# Design review: an antibody Fv against Spt4

The surface covered by this binder lies on the transcription elongation factor Spt4 from a Thermoprotei archaeon. It combines an arginine-bearing N-terminal segment with strands and loops that present aromatic, aliphatic and proline side chains.

Target sequence: MPRREPLSSFLACRRCKALFSVPQKSEEPIRCPYCGSTDVSDDWEGLVIIADVNSLIAQRLNIKRPGYYAIKVR

Starting Fv: VH: QVQLQETGGGLVQPGGSMKISCVTSGFSFLFRAMSWVRQSPGKGLEWVAEIDDFVRGRTTYYAPSVKGRFTVSRDDSQNMVYLQMNNLRAEDTGIYYCAQSGPLEDFFSYWGQGTTVTVSS VL: DIVLTQTPLTLPVSPGQRATISCRASQSVTYGGDSYLNWYQQKPGQPPKLLVHAATNLASGVPARFSGSGSGTDFTLTIHPVEPEDFATYYCQQDYSNPLTFGGGTKLEIK

Computed backbone of the complex, before any changes:
Amino acid sequence: MPRREPLSSFLACRRCKALFSVPQKSEEPIRCPYCGSTDVSDDWEGLVIIADVNSLIAQRLNIKRPGYYAIKVR
Amino acid sequence: QVQLQETGGGLVQPGGSMKISCVTSGFSFLFRAMSWVRQSPGKGLEWVAEIDDFVRGRTTYYAPSVKGRFTVSRDDSQNMVYLQMNNLRAEDTGIYYCAQSGPLEDFFSYWGQGTTVTVSS
Amino acid sequence: DIVLTQTPLTLPVSPGQRATISCRASQSVTYGGDSYLNWYQQKPGQPPKLLVHAATNLASGVPARFSGSGSGTDFTLTIHPVEPEDFATYYCQQDYSNPLTFGGGTKLEIK
Repeated sequence: MPRREPLSSFLACRRCKALFSVPQKSEEPIRCPYCGSTDVSDDWEGLVIIADVNSLIAQRLNIKRPGYYAIKVR
Repeated sequence: QVQLQETGGGLVQPGGSMKISCVTSGFSFLFRAMSWVRQSPGKGLEWVAEIDDFVRGRTTYYAPSVKGRFTVSRDDSQNMVYLQMNNLRAEDTGIYYCAQSGPLEDFFSYWGQGTTVTVSS
Repeated sequence: DIVLTQTPLTLPVSPGQRATISCRASQSVTYGGDSYLNWYQQKPGQPPKLLVHAATNLASGVPARFSGSGSGTDFTLTIHPVEPEDFATYYCQQDYSNPLTFGGGTKLEIK
């Protein structure tokens, strides 16, 4: 496993669209570290990186925190 | 326009300490991992330290040759990266570059001009 | 640590010819079909400049006469045709595992 995960291995939250890396295997359910939802998917496409939550694209997408986000999550 | 500028190098005696800095501009610093890479005639290019972006928890990593002696840090509000170097040795002598990785990639897309650190009696 | 061994150490070539620079890793830097091997060019008094990432992808603004190839442990940077501005030192670098490591460099010299 390379030191830095490829983007394709990230999970997306179905609730908030945040992309995140999965920790090493655990007995706990995988939760979105941003909203706490367990409704996560490995089937996502598109990437938006939000640095400024006041930007037009952040407002249009209703994104409240800086982060990596999927455009579409299935 | 991406710019990285290192400052703070100079002459220091063995066992001494020094802090070098890198100011950045022209990109979204918050989502960039930043590294220090040094270069010397005897050892060539050597990765020294890395600090991850905000999303990845600003996690720090160190080369074995400097672990325990060097501390990398960042100030995201000022777009600054720092390297605190303690217990310096002659083999730490070199040009120290600040280098930027892409938000999703580990290769070094942009480099500063370097600041020279000389550890000598 | 992954050791990168570059050959040759010095490569004399004439402008217009082909230059081939080798980088061998002490263990594989390829995973899932992706190679974690980069190439940099450095001229005296300047920092390194990225040429190739992921073994084969040219960085923005790099001329098509540069190409990277290889996988696993064996990688090659090819310059064809060599131009006068290409005389410089070339470094490979792996970003597969910590510590990140560089090859020892290959100096491309005018023959």

All structures and binding outcomes described here came from computation, and none was measured. Binder residues carry H: for the heavy chain or L: for the light chain, while target residues have no prefix. Numbering is sequential along each chain and follows no antibody scheme. Each mutant was built on, and compared with, the best design so far, called the template. The first template was the starting Fv, which could not be placed reliably on Spt4.

## CDR-H3, CDR-L3 and CDR-H2

H:D106→Q replaced an acid in CDR-H3, whose contacts were unknown, with a longer, neutral amide. Given this substitution, the binder was predicted to bind Spt4 about as well as before. Its placement remained uncertain, so the result said little about the value of the charge. The template was kept.

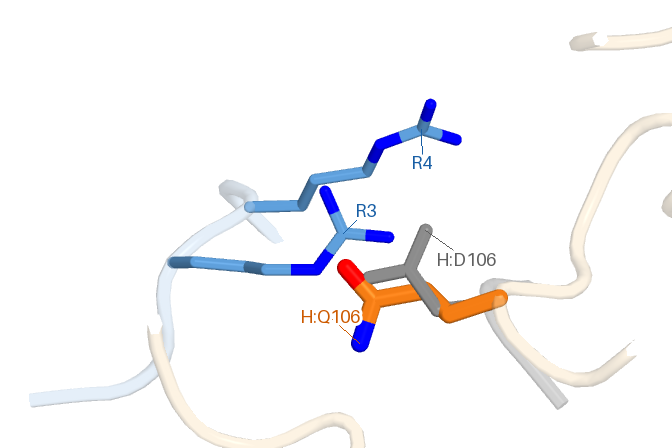
H:D106→Q is shown with target R3 and R4, with the old side chain in gray, the new one in orange and target residues in blue. Throughout, dashed lines are the polar contacts of just the one model drawn; the discussion ignores those that don't recur across predictions.

L:N98→W put a large aromatic group in place of a small CDR-L3 amide with no established partner. Per the model, it probably left recognition of the target much as it was. The added surface produced no dependable pose, and asparagine stayed.

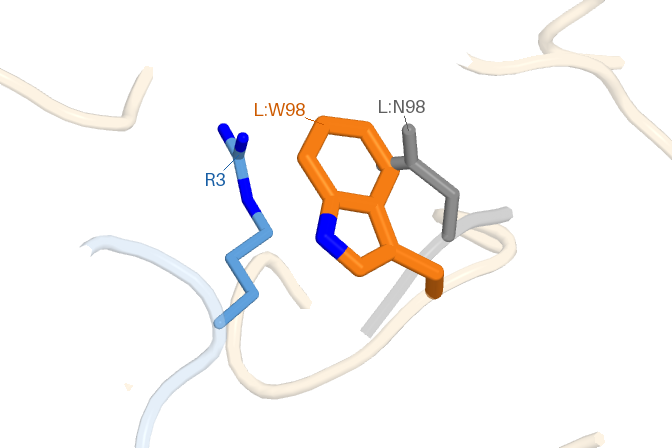
L:N98→W is shown with target R3.

H:F54→G removed a CDR-H2 ring, also without assignable contacts, and made the backbone more flexible. As far as predicted binding went, the substitution was neutral. With neither design reliably docked, this could not show whether the ring would matter in a defined complex. Phenylalanine was retained.

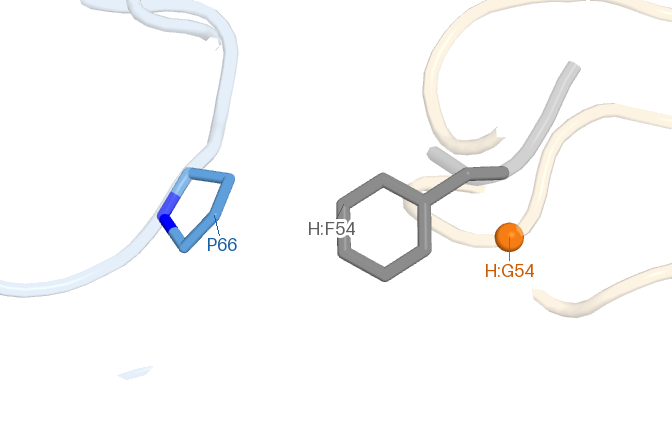
H:F54→G is shown with target P66.

H:R56→D reversed the charge of another CDR-H2 residue whose partners were unknown. Relative to the template, it seemed in the model to disfavor complex formation. The pose was still unresolved, so no contact explained the decline, and arginine stayed.

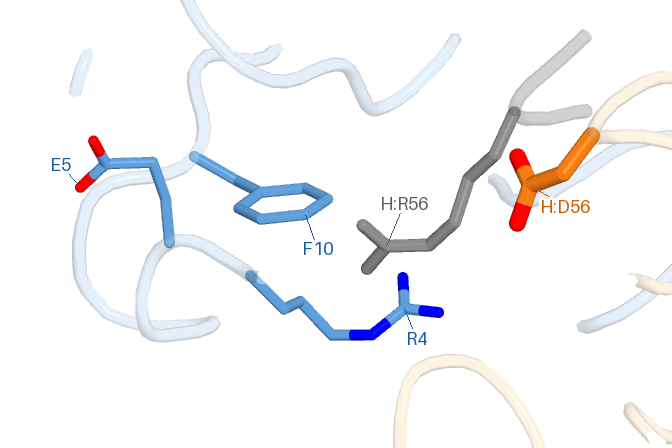
H:R56→D is shown with target R4, E5 and F10.

## CDR-L1 and CDR-H1

L:Y31→F removed the hydroxyl from a CDR-L1 tyrosine that had no defined contacts. With this change, the binder was expected to bind essentially no differently. The chemistry was conservative, but there was no trustworthy pose in which to interpret it. The starting Fv remained the template.

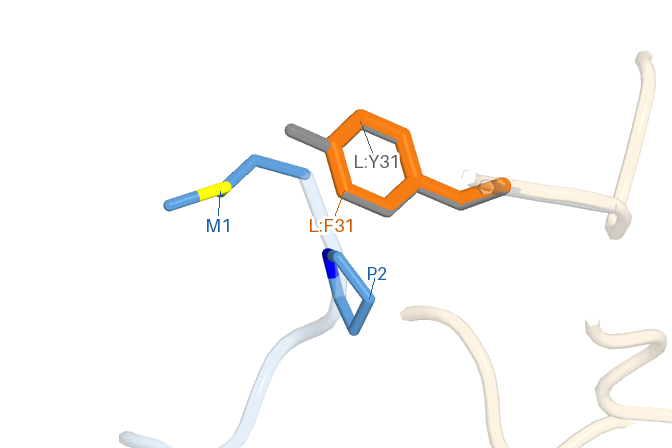
L:Y31→F is shown with target M1 and P2, with the old binder laid onto the new pose.

H:F31→L exchanged a CDR-H1 ring, likewise without defined contacts, for a smaller, branched hydrophobic side chain. Per the model, it probably enhanced recognition of Spt4. The Fv now took a well-defined position, with H:L31 against A51, P66 and G67. Leucine may have fitted this patch of small residues more easily than a rigid ring could. This mutant became the template.

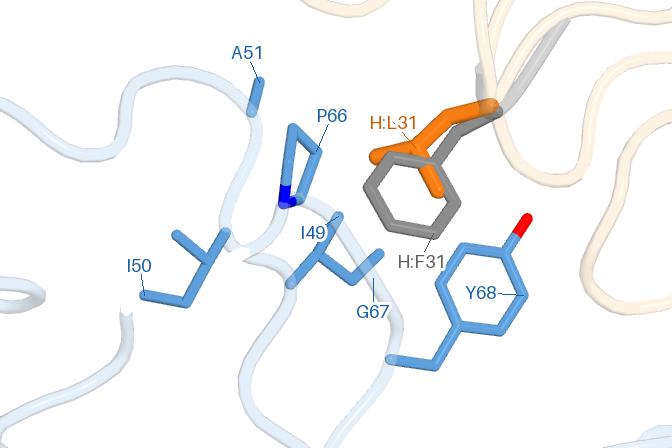
H:F31→L is shown with target I49, I50, A51, P66, G67 and Y68, with the old binder laid onto the new pose.

## Around the target's N-terminal segment

L:L100→M altered a CDR-L3 leucine that rested against R3. For predicted binding, the substitution was neutral. Methionine lay against the same arginine, and H:D106 also gained contact with R3. Either hydrophobic side chain apparently served, and the template kept leucine.

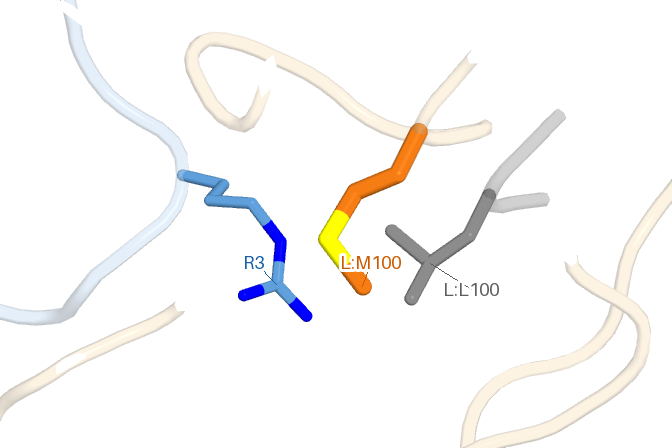
L:L100→M is shown with target R3.

H:E50→D shortened a CDR-H2 acid that formed salt bridges with R3 and R4. Compared with the template, it seemed to disfavor the modelled complex, and the Fv could no longer be placed with confidence. Since the charge was unchanged, reach was the likely problem: aspartate, one methylene shorter, may have been unable to engage both arginines. Glutamate stayed.

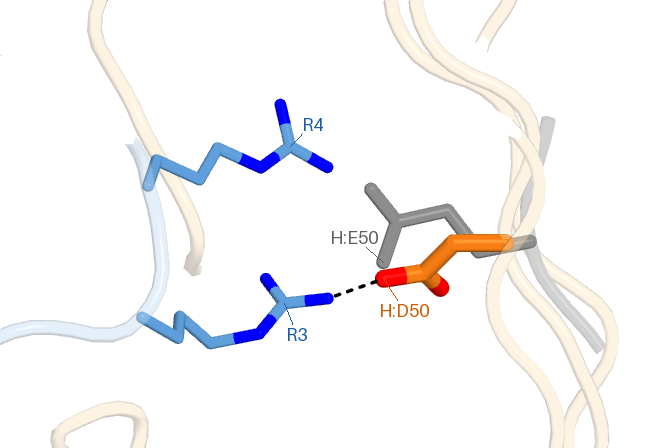
H:E50→D is shown with target R3 and R4.

L:Y96→F removed the hydroxyl from a CDR-L3 tyrosine. The old side chain lay against M1 and P2 and hydrogen-bonded to the M1 backbone, while its own backbone bonded to that of R3. Given phenylalanine, the binder was predicted to bind about equally well. The bond to M1 disappeared and the other contacts persisted, suggesting that the hydroxyl contributed little. The substitution was not carried forward.

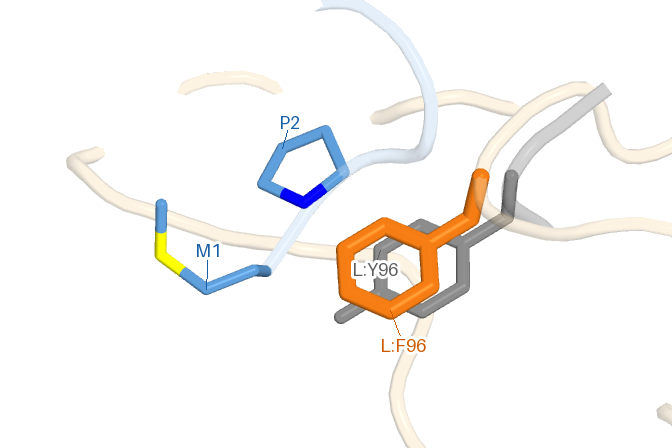
L:Y96→F is shown with target M1 and P2.

L:Y96→L took away both that hydroxyl and the ring that touched M1 and P2. Per the model, it probably left recognition intact. Leucine lost M1 but kept the P2 contact and the backbone bond to R3, and L:N98 came against R3. Together, the two mutants suggested that M1 contact was dispensable here, at least while P2 and the R3 backbone stayed engaged. The template kept tyrosine.

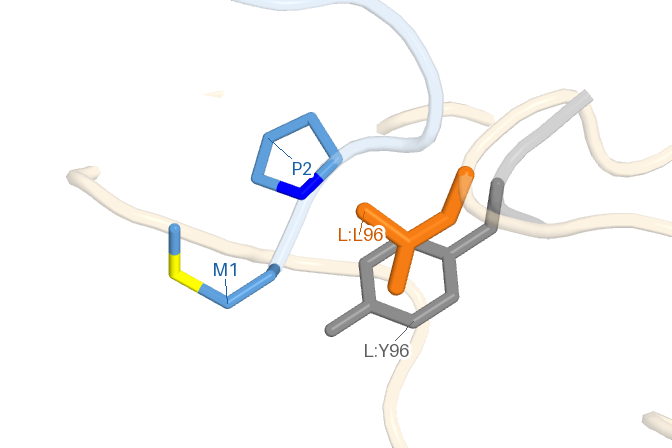
L:Y96→L is shown with target M1 and P2.

H:D53→E lengthened a CDR-H2 acid that only grazed Y68. As far as computed binding went, this was beneficial. H:E53 formed a salt bridge with R4, presumably because the extra methylene brought its carboxylate within range. Elsewhere, H:L31 gained a backbone hydrogen bond to Y68 and H:V55 settled against F20 and Y34, so a broader adjustment may have contributed. The new template carried H:L31 and H:E53.

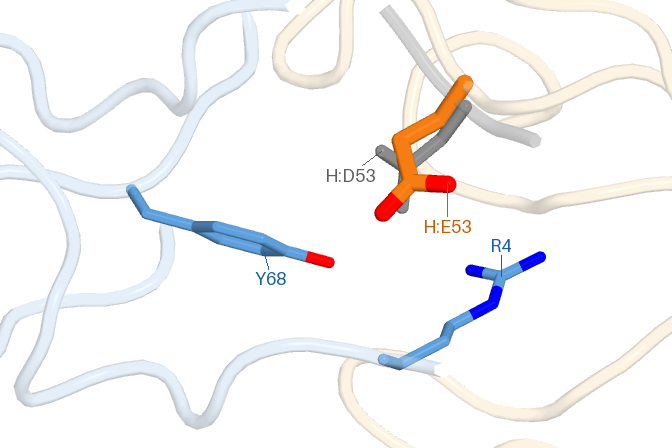
H:D53→E is shown with target R4 and Y68.

L:Y31→M put a flexible thioether in place of the CDR-L1 ring, which in this template covered M1 and P2. Relative to the template, it was predicted to disfavor complex formation. Methionine touched only M1, and the backbone bond from H:L31 to Y68 was lost. Aromatic rings pack well against proline, so losing P2 was a plausible cause. That reading fitted the neutral phenylalanine mutant, although that comparison had lacked a reliable pose. Tyrosine stayed.

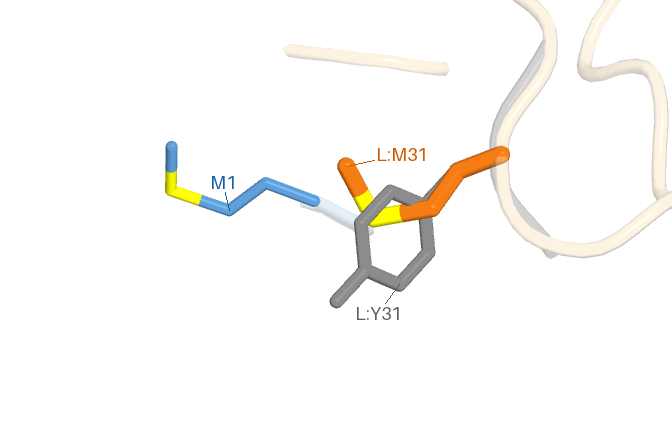
L:Y31→M is shown with target M1, with the old binder laid onto the new pose.

L:D95→E extended a CDR-L3 acid that made only glancing contact with R3. With glutamate, the binder was expected to bind much as before. The contact stayed marginal and no salt bridge formed, while H:P103 gained a backbone hydrogen bond to Y68 and H:L31 lost one. Extra length apparently offered little without the geometry for an ion pair. The template was unchanged.

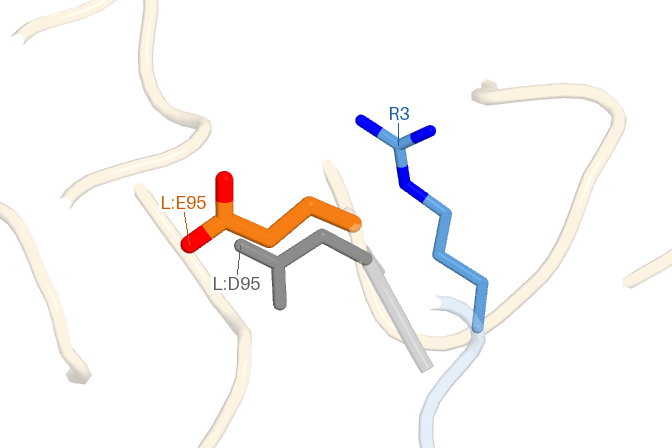
L:D95→E is shown with target R3.

## CDR-H2 and the target's aromatic surface

H:V55→P altered a valine that touched F20, Y34 and Y68 and shared a backbone hydrogen bond with S21. Per the model, it probably enhanced recognition by a large margin. Proline kept the S21 bond and the Y68 contact but no longer touched F20 or Y34. H:E53 gained contact with Y68, and H:L31 lost its backbone bond to that residue.

These contacts alone did not explain so large a gain. Proline restricts backbone rotation while leaving its carbonyl free to accept a hydrogen bond, so it may have held the loop in a shape suited to S21 and Y68. The substitution joined the template.

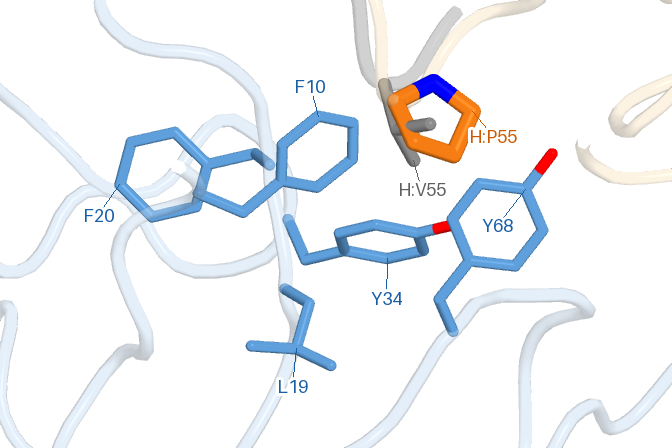
H:V55→P is shown with target F10, L19, F20, Y34 and Y68.

H:F54→P replaced the neighboring phenylalanine, which now lay against P33 and Y34. For predicted binding, this was strongly detrimental. Proline made no consistent target contact, and H:L31 lost touch with P66. Lost aromatic packing, a loop distorted by consecutive prolines, or both could have been responsible. Glycine had removed the same ring without evident cost, but in an Fv with no settled pose, so it could not separate these explanations. Phenylalanine was retained.

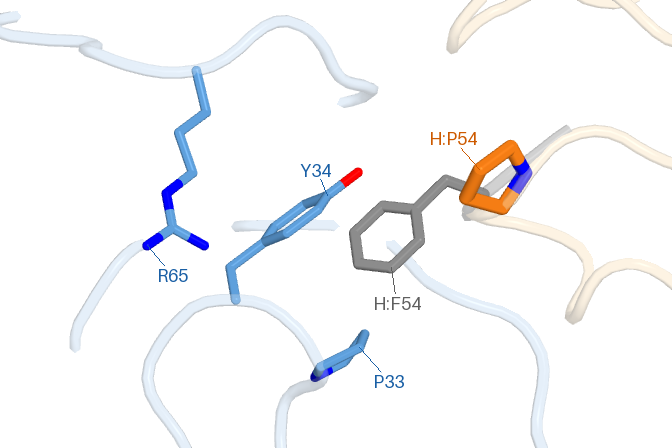
H:F54→P is shown with target P33, Y34 and R65.

## The whole interface

The best design combined H:F31→L, H:D53→E and H:V55→P. It was predicted to bind far better than the starting Fv, through a confidently modelled interface.

Final Fv: VH: QVQLQETGGGLVQPGGSMKISCVTSGFSFLLRAMSWVRQSPGKGLEWVAEIDEFPRGRTTYYAPSVKGRFTVSRDDSQNMVYLQMNNLRAEDTGIYYCAQSGPLEDFFSYWGQGTTVTVSS VL: DIVLTQTPLTLPVSPGQRATISCRASQSVTYGGDSYLNWYQQKPGQPPKLLVHAATNLASGVPARFSGSGSGTDFTLTIHPVEPEDFATYYCQQDYSNPLTFGGGTKLEIK

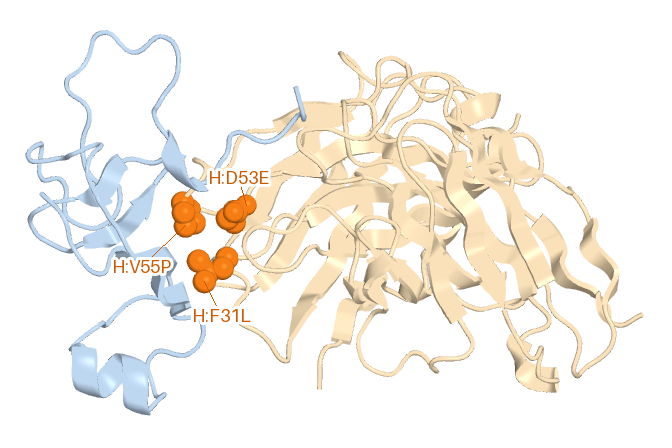
The final complex is shown with Spt4 in pale blue, the binder in pale orange and the side chains that differ from the start as orange spheres.

At the N-terminal segment, the predictions favored acids able to reach R3 and R4. H:E50 and H:D106 formed salt bridges with both, and H:D52 with R4. Glutamate was also preferred at H:53, although in the final complex it packed against and hydrogen-bonded to Y68 instead of pairing with R4. The light chain covered M1, P2 and R3, with an aromatic ring favored at L:31 and more latitude for hydrophobic side chains at L:96 and L:100.

On the body of Spt4, the predictions favored leucine at H:31 against A51, P66, G67 and Y68, proline at H:55 beside S21 and Y68, and phenylalanine at H:54 against P33 and Y34. H:P103 and H:L104 also met Y68 but were never varied.

The predictions argued against shortening H:E50, replacing L:Y31 with methionine or placing proline at H:54. In the starting Fv they also disfavored aspartate at H:56, where the final design's arginine touched R4 and F10 despite the nearby like charge. Overall, they favored well-placed acids around the target's arginines, hydrophobic packing around Y68, and a CDR-H2 loop constrained at H:55 with its neighboring ring left in place.